Interviewer: The target is a DinB-like domain-containing protein from a Chloroflexota bacterium.

Its sequence is: MTTQNEEFARIQSYLNAQGAKYSHPEIWERMIQTRLEFIATLKGVSAEQSKWKPSENEWSIGEIALHLLKSSRNIRTTVVRLSKELETHSENVEPPRELTNLTVDEFIKLFREDSIEWSSAIHSLPTVPPLEPTSDHSMFGELHARAWHMFQRLHDTDHMNQIKSVKESPDFPAKNDN

The starting minibinder is: SKSFEEFVKKFKELYEEVEGKSKEEQIKALKKFVKENPELWKAFKSLPKDLKREFYRLFAKDMPEFVAYLMFPD

Co-folded model of the target and the binder:
Amino acid sequence: MTTQNEEFARIQSYLNAQGAKYSHPEIWERMIQTRLEFIATLKGVSAEQSKWKPSENEWSIGEIALHLLKSSRNIRTTVVRLSKELETHSENVEPPRELTNLTVDEFIKLFREDSIEWSSAIHSLPTVPPLEPTSDHSMFGELHARAWHMFQRLHDTDHMNQIKSVKESPDFPAKNDN
Amino acid sequence: SKSFEEFVKKFKELYEEVEGKSKEEQIKALKKFVKENPELWKAFKSLPKDLKREFYRLFAKDMPEFVAYLMFPD
């Protein structure tokens, strides 16, 4: 508990400090590469592989992808509203685990579209909005607009690593060798 | 970097040609450009991340969706 709370506080401080150093376009420019690397982890994943779960309590690649897509949309809304100094509502930035029938190819298309929406949104905002207002993240506390933007880059990275871990699982299905 | 400079030059020509057109017309022109310049497109995809970032910064301010379509290919 204390160690975990100290880690969350350190992440909050990091996100707020790093967010304050950079403009929205500078954060997005760095996020582009992270987003491309995430999308690359989806390429070549079969339908069987995408639905495979390491255990009943661990998410499949498809579930991870759906979660990130939904949270990305919600975090983008929070970033936009805070950057315009508007009231935020507690958006579902932590969507629950959800089954999906979307294919990996459909996810790749949706993440491309989501990334285009990020680019459009970021370039419509003040480049260096103020550090207030903030919005509460359930684990990391109050984050200003650019800290939320920086968090999306970390969120992409965390779920990219999660997908890589699923692929490295002992029983992960092999692709057919035609 | 001769291939990168040639890509930037041809992309600038495309950018100026499509400026002010609809998003649909811009996307159509971009897809045609990529299809017509496969070796330059391959060279662009192979660029280090800092050069891709600089490219995005040069062109995204006024047409961010147009440049994002290039950065996030099908």
């Amino acid at each position: 508990m204390t160690t975990q709370n100290e880690e969350f506080a350190r992440i909050q401080s990091y996100l707020n400090a790093q967010g304050a150093k950079y403009s929205h376009p500078e954060i997005w420019e760095r996020m582009i590469q992270t987003r491309l690397e995430f999308i690359a982890t989806l390429k070549g994943v079969s339908a069987e592989q995408s639905k495979w779960k390491p255990s009943e309590n661990e998410w499949s690649i498809g579930e991870i992808a759906l979660h990130l897509l939904k949270s990305s949309r919600n975090i983008r809304t929070t970033v936009v509203r805070l950057s315009k100094e508007l009231e935020t509502h507690s958006e579902n930035v932590e969507p629950p685990r959800e089954l999906t029938n979307l294919t990996v190819d459909e996810f790749i298309k949706l993440f491309r579209e989501d990334s285009i929406e990020w680019s459009s949104a970021i370039h419509s905002l003040p480049t260096v909005p103020p550090l207030e207002p903030t919005s509460d993240h359930s684990m990391f506390g109050e984050l200003h607009a650019r800290a939320w933007h920086m968090f999306q880059r970390l969120h992409d990275t965390d779920h990219m690593n999660q997908i890589k871990s699923v692929k490295e699982s002992p029983d992960f299905p092999a692709k057919n060798d035609n | 970097s001769k291939s990168f400079e040639e890509f930037v030059k041809k992309f600038k020509e495309l950018y100026e040609e499509v400026e002010g057109k609809s998003k649909e017309e811009q996307i159509k022109a971009l897809k045609k450009f990529v299809k017509e310049n496969p070796e330059l497109w391959k060279a662009f995809k192979s660029l280090p991340k800092d050069l891709k970032r600089e490219f995005y910064r040069l062109f995204a301010k006024d047409m961010p969706e147009f440049v994002a379509y290039l950065m996030f290919p099908d």

Designer: Every structure and binding outcome here is a prediction from modeled complexes, not a measurement.

Interviewer: What does p.Tyr56Phe + p.Arg57Lys do to the binder?

Designer: It is predicted to diminish binding sharply, leaving no reliable pose. The binder's Tyr56, in helix 4, hydrogen-bonds to the target's Trp28, Ser119 and His123, while Arg57 rests against target Glu29. Phenylalanine lacks tyrosine's hydroxyl, a plausible cause, though the two swaps aren't separated.

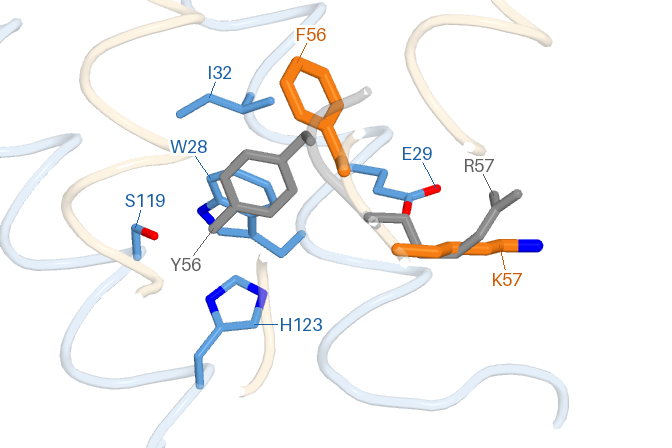
The p.Tyr56Phe + p.Arg57Lys site near target Trp28, Glu29, Ser119 and His123, with old side chains gray, new ones orange and target residues blue. The close-ups each come from a single predicted structure, whose polar contacts are dashed; the text counts only contacts that most of the models share.

Interviewer: And p.Tyr56Phe + p.Asp74Gln?

Designer: Predicted binding again diminishes greatly, with no dependable placement. The binder's terminal Asp74 only grazes target Arg112, so suspicion falls on the missing hydroxyl common to both steps. We keep the starting design.

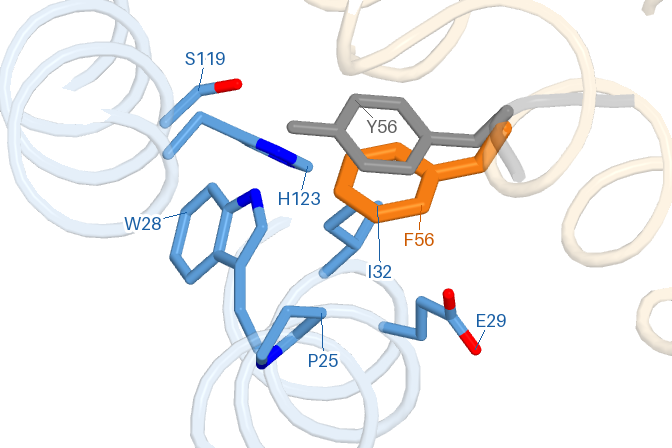
The p.Tyr56Phe swap, laid onto the earlier pose, near target Trp28, Ser119 and His123.

Interviewer: How about p.Arg53Leu + p.Arg57Lys?

Designer: That is predicted to boost binding, and it becomes the best design so far. In helix 4, Arg53 touches only target Glu29, whereas leucine also reaches Ile32 and Gln33, probably giving a better nonpolar fit. Lys57 keeps the contact with Glu29, and the binder's Ala60 now meets target His123.

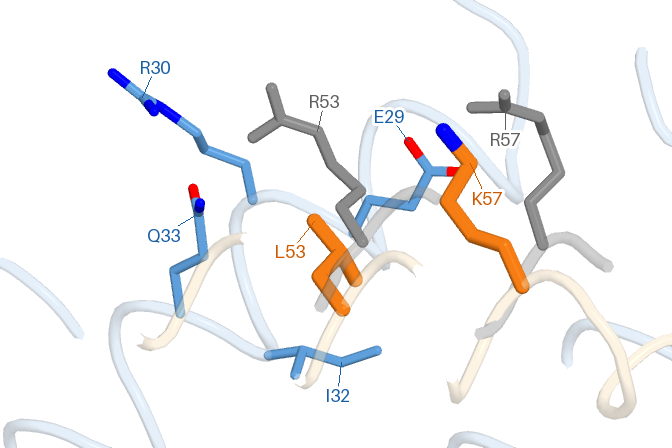
The p.Arg53Leu + p.Arg57Lys swaps beside target Glu29, Arg30, Ile32 and Gln33.

Interviewer: From there, what of p.Pro64Leu + p.Tyr69Ile?

Designer: A steep drop in binding is predicted, and the pose becomes uncertain. Both positions lie in helix 5. Pro64 sits against target Ser119, Ser120 and His123, with a backbone hydrogen bond to Ser119. Tyr69 contacts target Arg112 and Ile116. Either swap could be responsible.

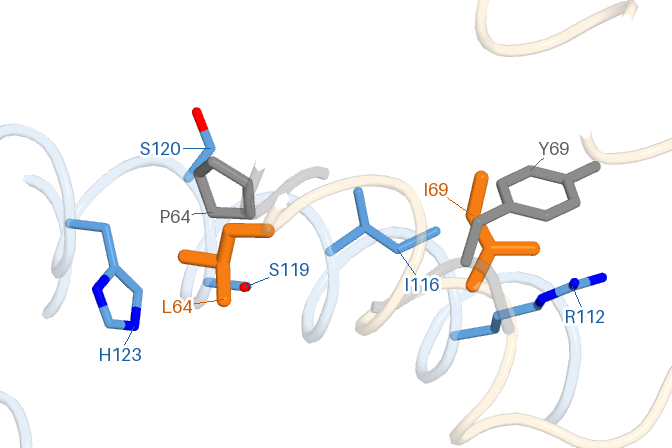
The p.Pro64Leu + p.Tyr69Ile swaps, laid onto the earlier pose, near target Arg112, Ile116, Ser119 and His123.

Interviewer: What if arginine returns, with p.Leu53Arg?

Designer: The reversal is predicted to diminish binding heavily. Arginine gains a hydrogen bond to target Gln33, but gives up Ile32 and brings its positive charge close to target Arg30. Since Lys57 is unchanged, this isolates the value of Leu53, which likely offers nonpolar contact without that repulsion.

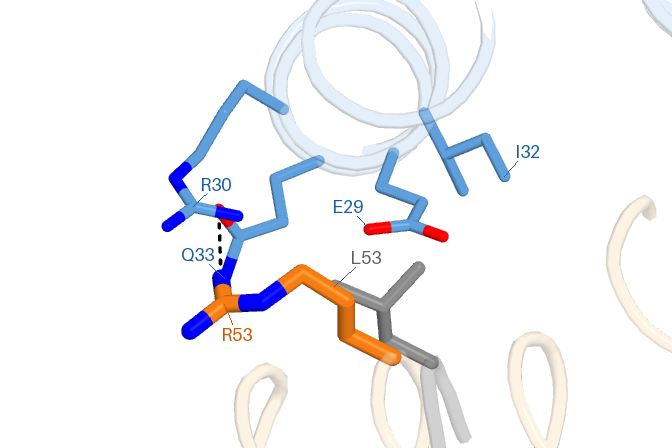
The p.Leu53Arg swap among target Glu29, Arg30, Ile32 and Gln33.

Interviewer: What happens with p.Tyr69Ile + p.Pro73Leu?

Designer: Binding is predicted to diminish severely, and no trustworthy pose emerges. Tyr69 lies against target Arg112 and Ile116, while Pro73, in the binder's tail, only brushes target Lys43 and Arg112. Those contacts don't tell us which swap matters.

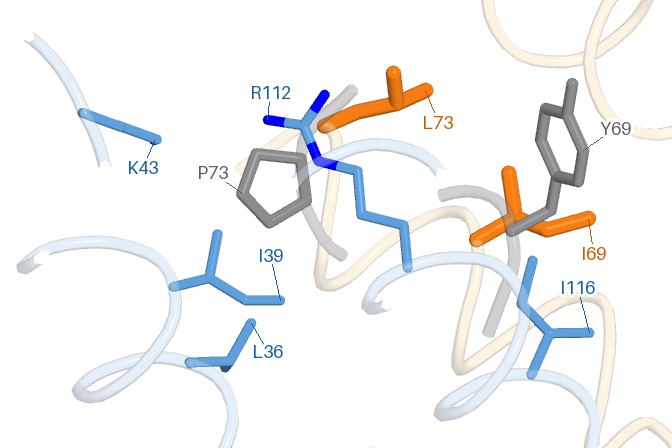
The p.Tyr69Ile + p.Pro73Leu swaps near target Lys43, Arg112 and Ile116.

Interviewer: And p.Tyr69Ile alone?

Designer: Alone, it is predicted to boost binding, and we carry it forward. Isoleucine loses the contact and backbone hydrogen bond with target Arg112 but stays against Ile116, where a compact aliphatic side chain may fit better. This points to Leu64 and Leu73 as the trouble in the earlier pairs.

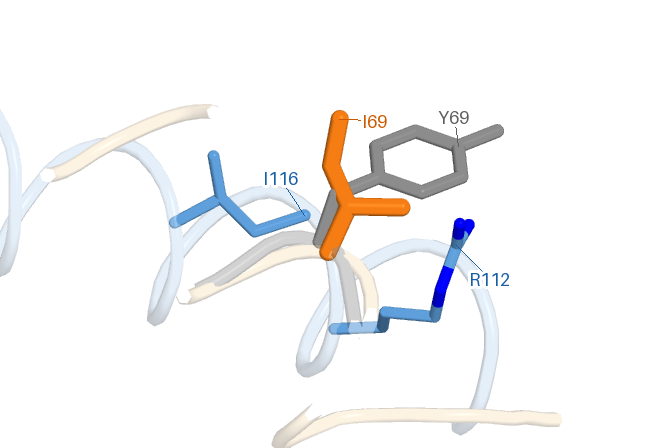
The p.Tyr69Ile swap beside target Arg112 and Ile116.

Interviewer: Where does p.Tyr56Gln + p.Pro64Tyr lead?

Designer: To greatly diminished predicted binding, without a credible pose. Glutamine can form hydrogen bonds, but lacks the ring that Tyr56 sets against target Trp28 and Ile32. Tyrosine at 64 may be too bulky beside target Ser120 and His123. Their separate effects are unknown.

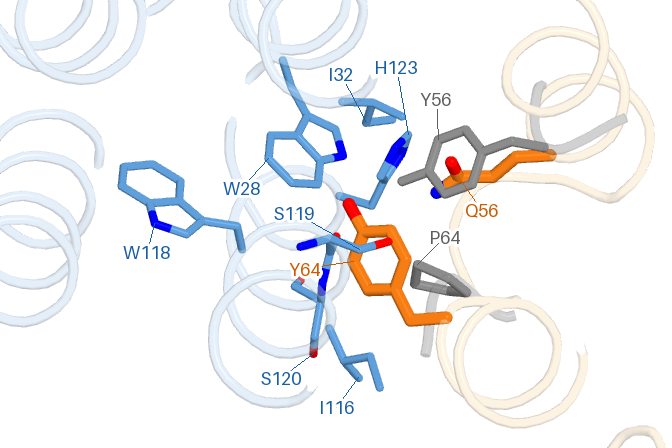
The p.Tyr56Gln + p.Pro64Tyr swaps, laid onto the earlier pose, near target Trp28, Ile32, Ser119 and His123.

Interviewer: What about p.Lys52His + p.Pro73Met?

Designer: Together they are predicted to boost binding, so both join the best design so far. The contacts don't explain it. Position 52, in helix 4, has no stable target contact before or after, and Met73 loses proline's faint touch on target Arg112. Neither swap can take the credit alone.

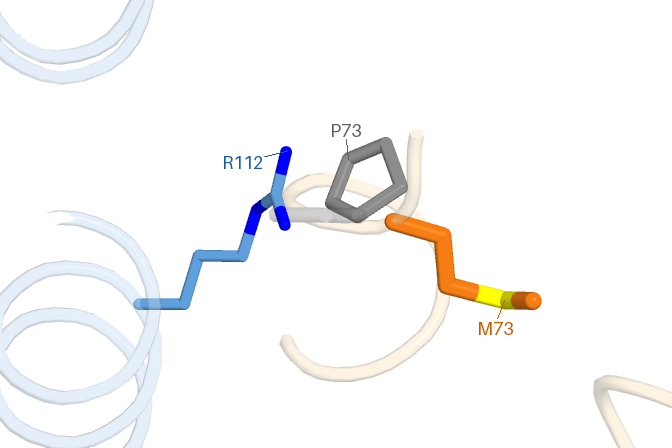
The p.Pro73Met swap near target Arg112.

Interviewer: How does p.Ala60Ser + p.Asp62Ser fare?

Designer: The pair is predicted to diminish binding substantially. Ser60 touches target His123 just as alanine does, and position 62 stays clear of the target, so the contacts offer no explanation. Serine might destabilize helix 4, where both sit.

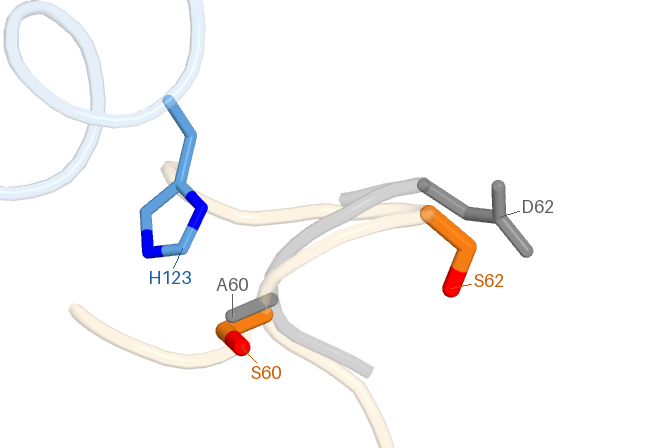
The p.Ala60Ser + p.Asp62Ser swaps, shown with target His123.

Interviewer: And p.Asp62Ser + p.Glu65His?

Designer: Here too, predicted binding diminishes markedly. In helix 5, His65 removes a negative charge near target Glu117 and hydrogen-bonds to Ser119 and the backbone of Ser120. However, the binder's Tyr56 loses target Trp28, and Leu53 loses Glu29. With Ser62 also present, histidine can't be singled out.

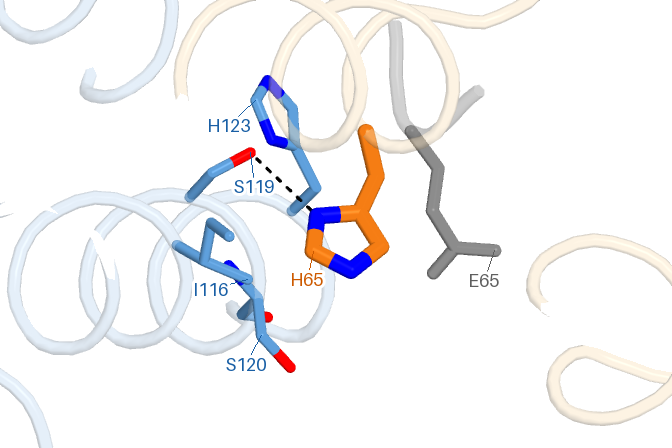
The p.Glu65His swap, with the old binder laid onto the new pose, near target Ile116, Ser119, Ser120 and His123.

Interviewer: What follows from p.Leu53Glu + p.Asp74Asn?

Designer: A large predicted loss of binding, with the pose unresolved. Glu53 would put a negative charge beside target Glu29. In the best design so far, Asp74 forms a salt bridge with target Arg112, which neutral asparagine cannot keep. Either change could hurt.

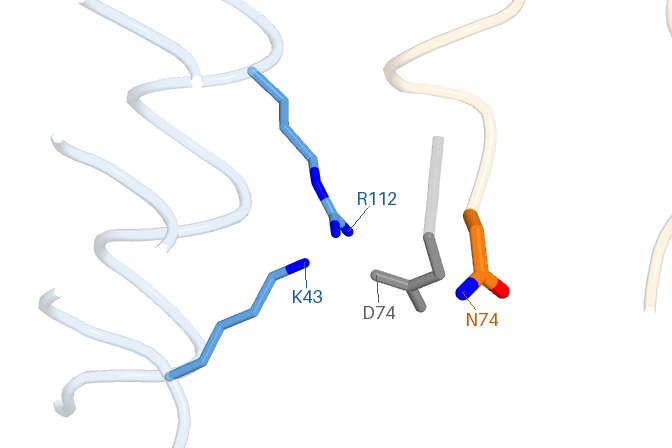
The p.Asp74Asn swap near target Lys43 and Arg112.

Interviewer: What does p.Ala60Tyr + p.Asp74Tyr do?

Designer: It is predicted to diminish binding drastically, and no convincing complex forms. Tyrosine may crowd target His123 where the small Ala60 fits, and Tyr74 gives up the side-chain charge that pairs with target Arg112. Again, the effects are entangled.

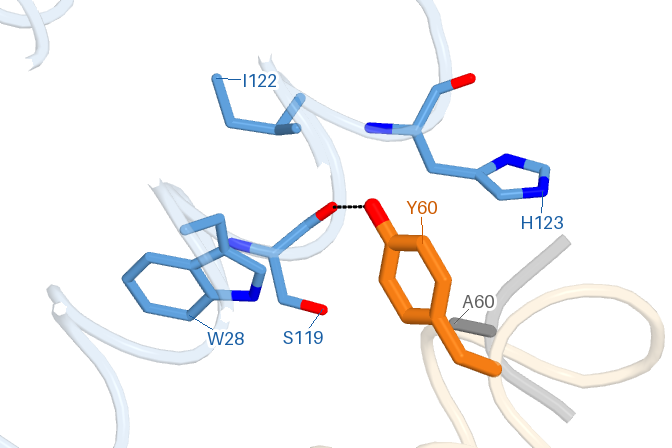
The p.Ala60Tyr swap near target Trp28, Ser119, Ile122 and His123.

Interviewer: And p.Pro64Leu by itself?

Designer: That single swap is predicted to diminish binding sharply and leaves no reliable pose. Proline's compact, rigid ring probably fits against target Ser120 and His123 while positioning the backbone to bond with Ser119. Leucine is bulkier and more flexible, as is the tyrosine tried earlier.

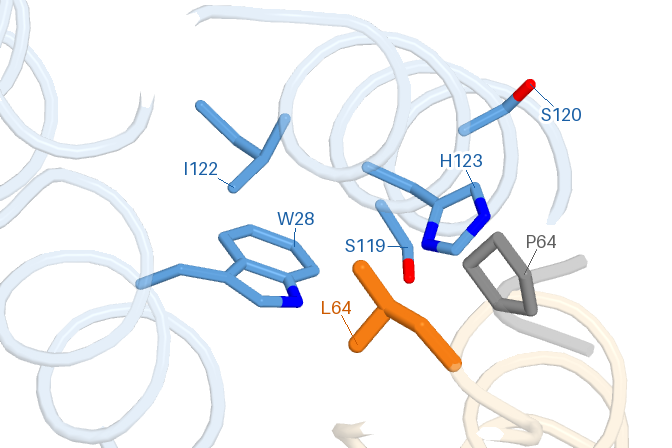
The p.Pro64Leu swap near target Ser119, Ser120 and His123.

Interviewer: What about p.Glu17Lys?

Designer: Predicted binding is essentially unchanged, and the swap isn't kept. Position 17, in helix 1, has no lasting target contact with either charge. A salt bridge appears between the binder's Lys49 and target Glu37, without evident benefit.

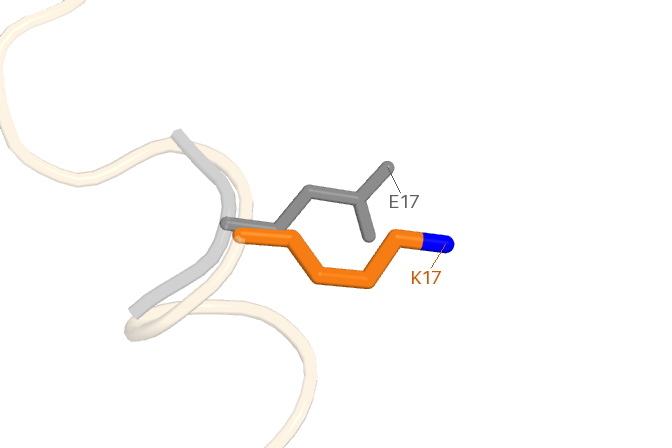
The p.Glu17Lys swap, with no target residue close enough to draw.

Interviewer: How does p.Asp62Ser + p.Met71Leu turn out?

Designer: Binding is predicted to diminish a great deal. Position 62 still doesn't engage the target, and Leu71, in helix 5, skims target Ile32 and Leu36 as methionine does. Yet the binder's Tyr56 loses its packing against Trp28 and its hydrogen bond to Ser119, suggesting an indirect shift in the fit.

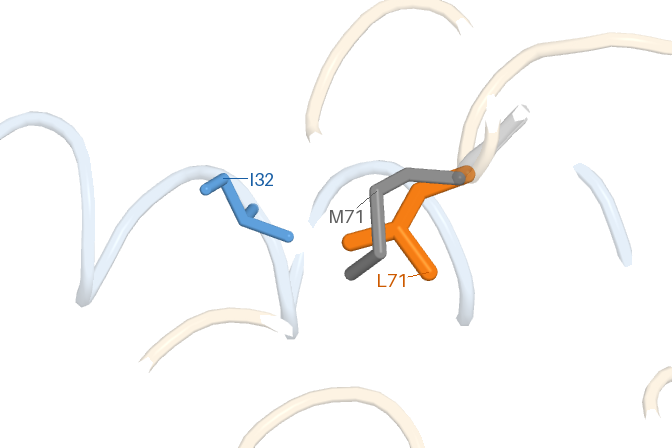
The p.Met71Leu swap near target Ile32.

Interviewer: And p.Tyr56Phe + p.Met71Ala?

Designer: This combination is predicted to diminish binding strongly. Phe56 retains only target Ile32, losing the hydrogen bonds to Trp28, Ser119 and His123, while Ala71 keeps marginal contact with Ile32 and Leu36. That supports a role for the hydroxyl, although Phe56 always comes with another swap.

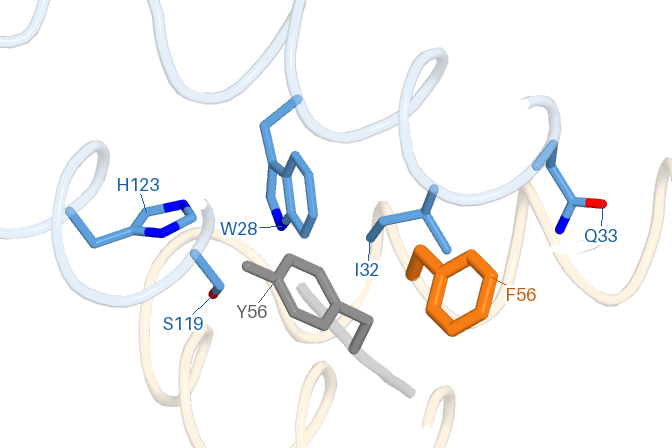
The p.Tyr56Phe swap among target Trp28, Ile32, Ser119 and His123.

Interviewer: What does p.Met71Leu do alone?

Designer: It is predicted to diminish binding, though less than when paired with p.Asp62Ser, so Ser62 appears to add harm of its own. The light contacts with target Ile32 and Leu36 persist and don't explain the decline. Met71 stays.

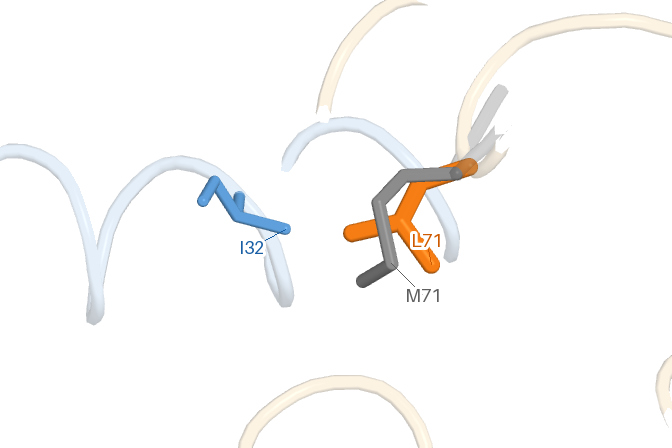
The p.Met71Leu swap beside target Ile32.

Interviewer: Which design is best overall?

Designer: The one carrying p.Lys52His + p.Arg53Leu + p.Arg57Lys + p.Tyr69Ile + p.Pro73Met. It is predicted to bind far better than the start, with a confidently modeled interface.

Its sequence is: SKSFEEFVKKFKELYEEVEGKSKEEQIKALKKFVKENPELWKAFKSLPKDLHLEFYKLFAKDMPEFVAILMFMD

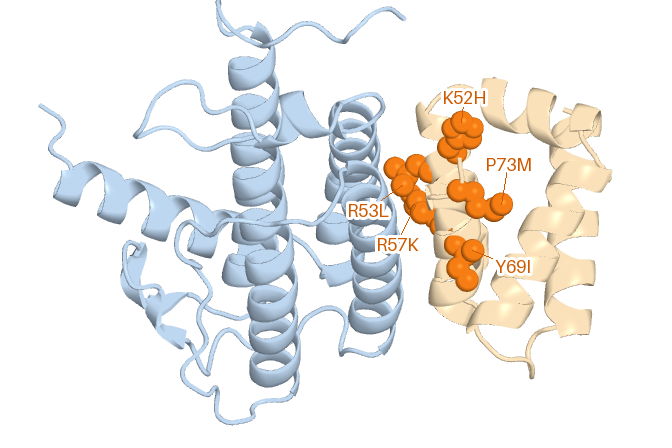
The whole final complex, with the target pale blue, the binder pale orange and side chains that differ from the start as orange spheres.

Interviewer: So what does this target want from a binder?

Designer: The predictions favor a nonpolar interface on binder helices 4 and 5, anchored by hydrogen bonds. Tyr56 supplies a ring against target Trp28 and Ile32, and hydrogen bonds to Trp28, Ser119 and His123. Position 53 favors uncharged leucine near target Glu29, which Lys57 also touches. Compact Ala60 and Pro64 fit beside target His123, and Ala68 and Ile69 cover Ile116. Phe72, never varied, spans a broad patch including target Trp28, Ile32, Leu36 and Ile39. At the edges, Asp74 pairs with target Arg112, and Lys23 with Glu117.

The predictions argue against arginine at 53 and leucine at 64, 71 or 73. On evidence from paired swaps, they also disfavor replacing Tyr56, putting glutamate at 53, enlarging Ala60 or neutralizing Asp74. Asp62 seems worth keeping too, even though it makes no steady contact with the target.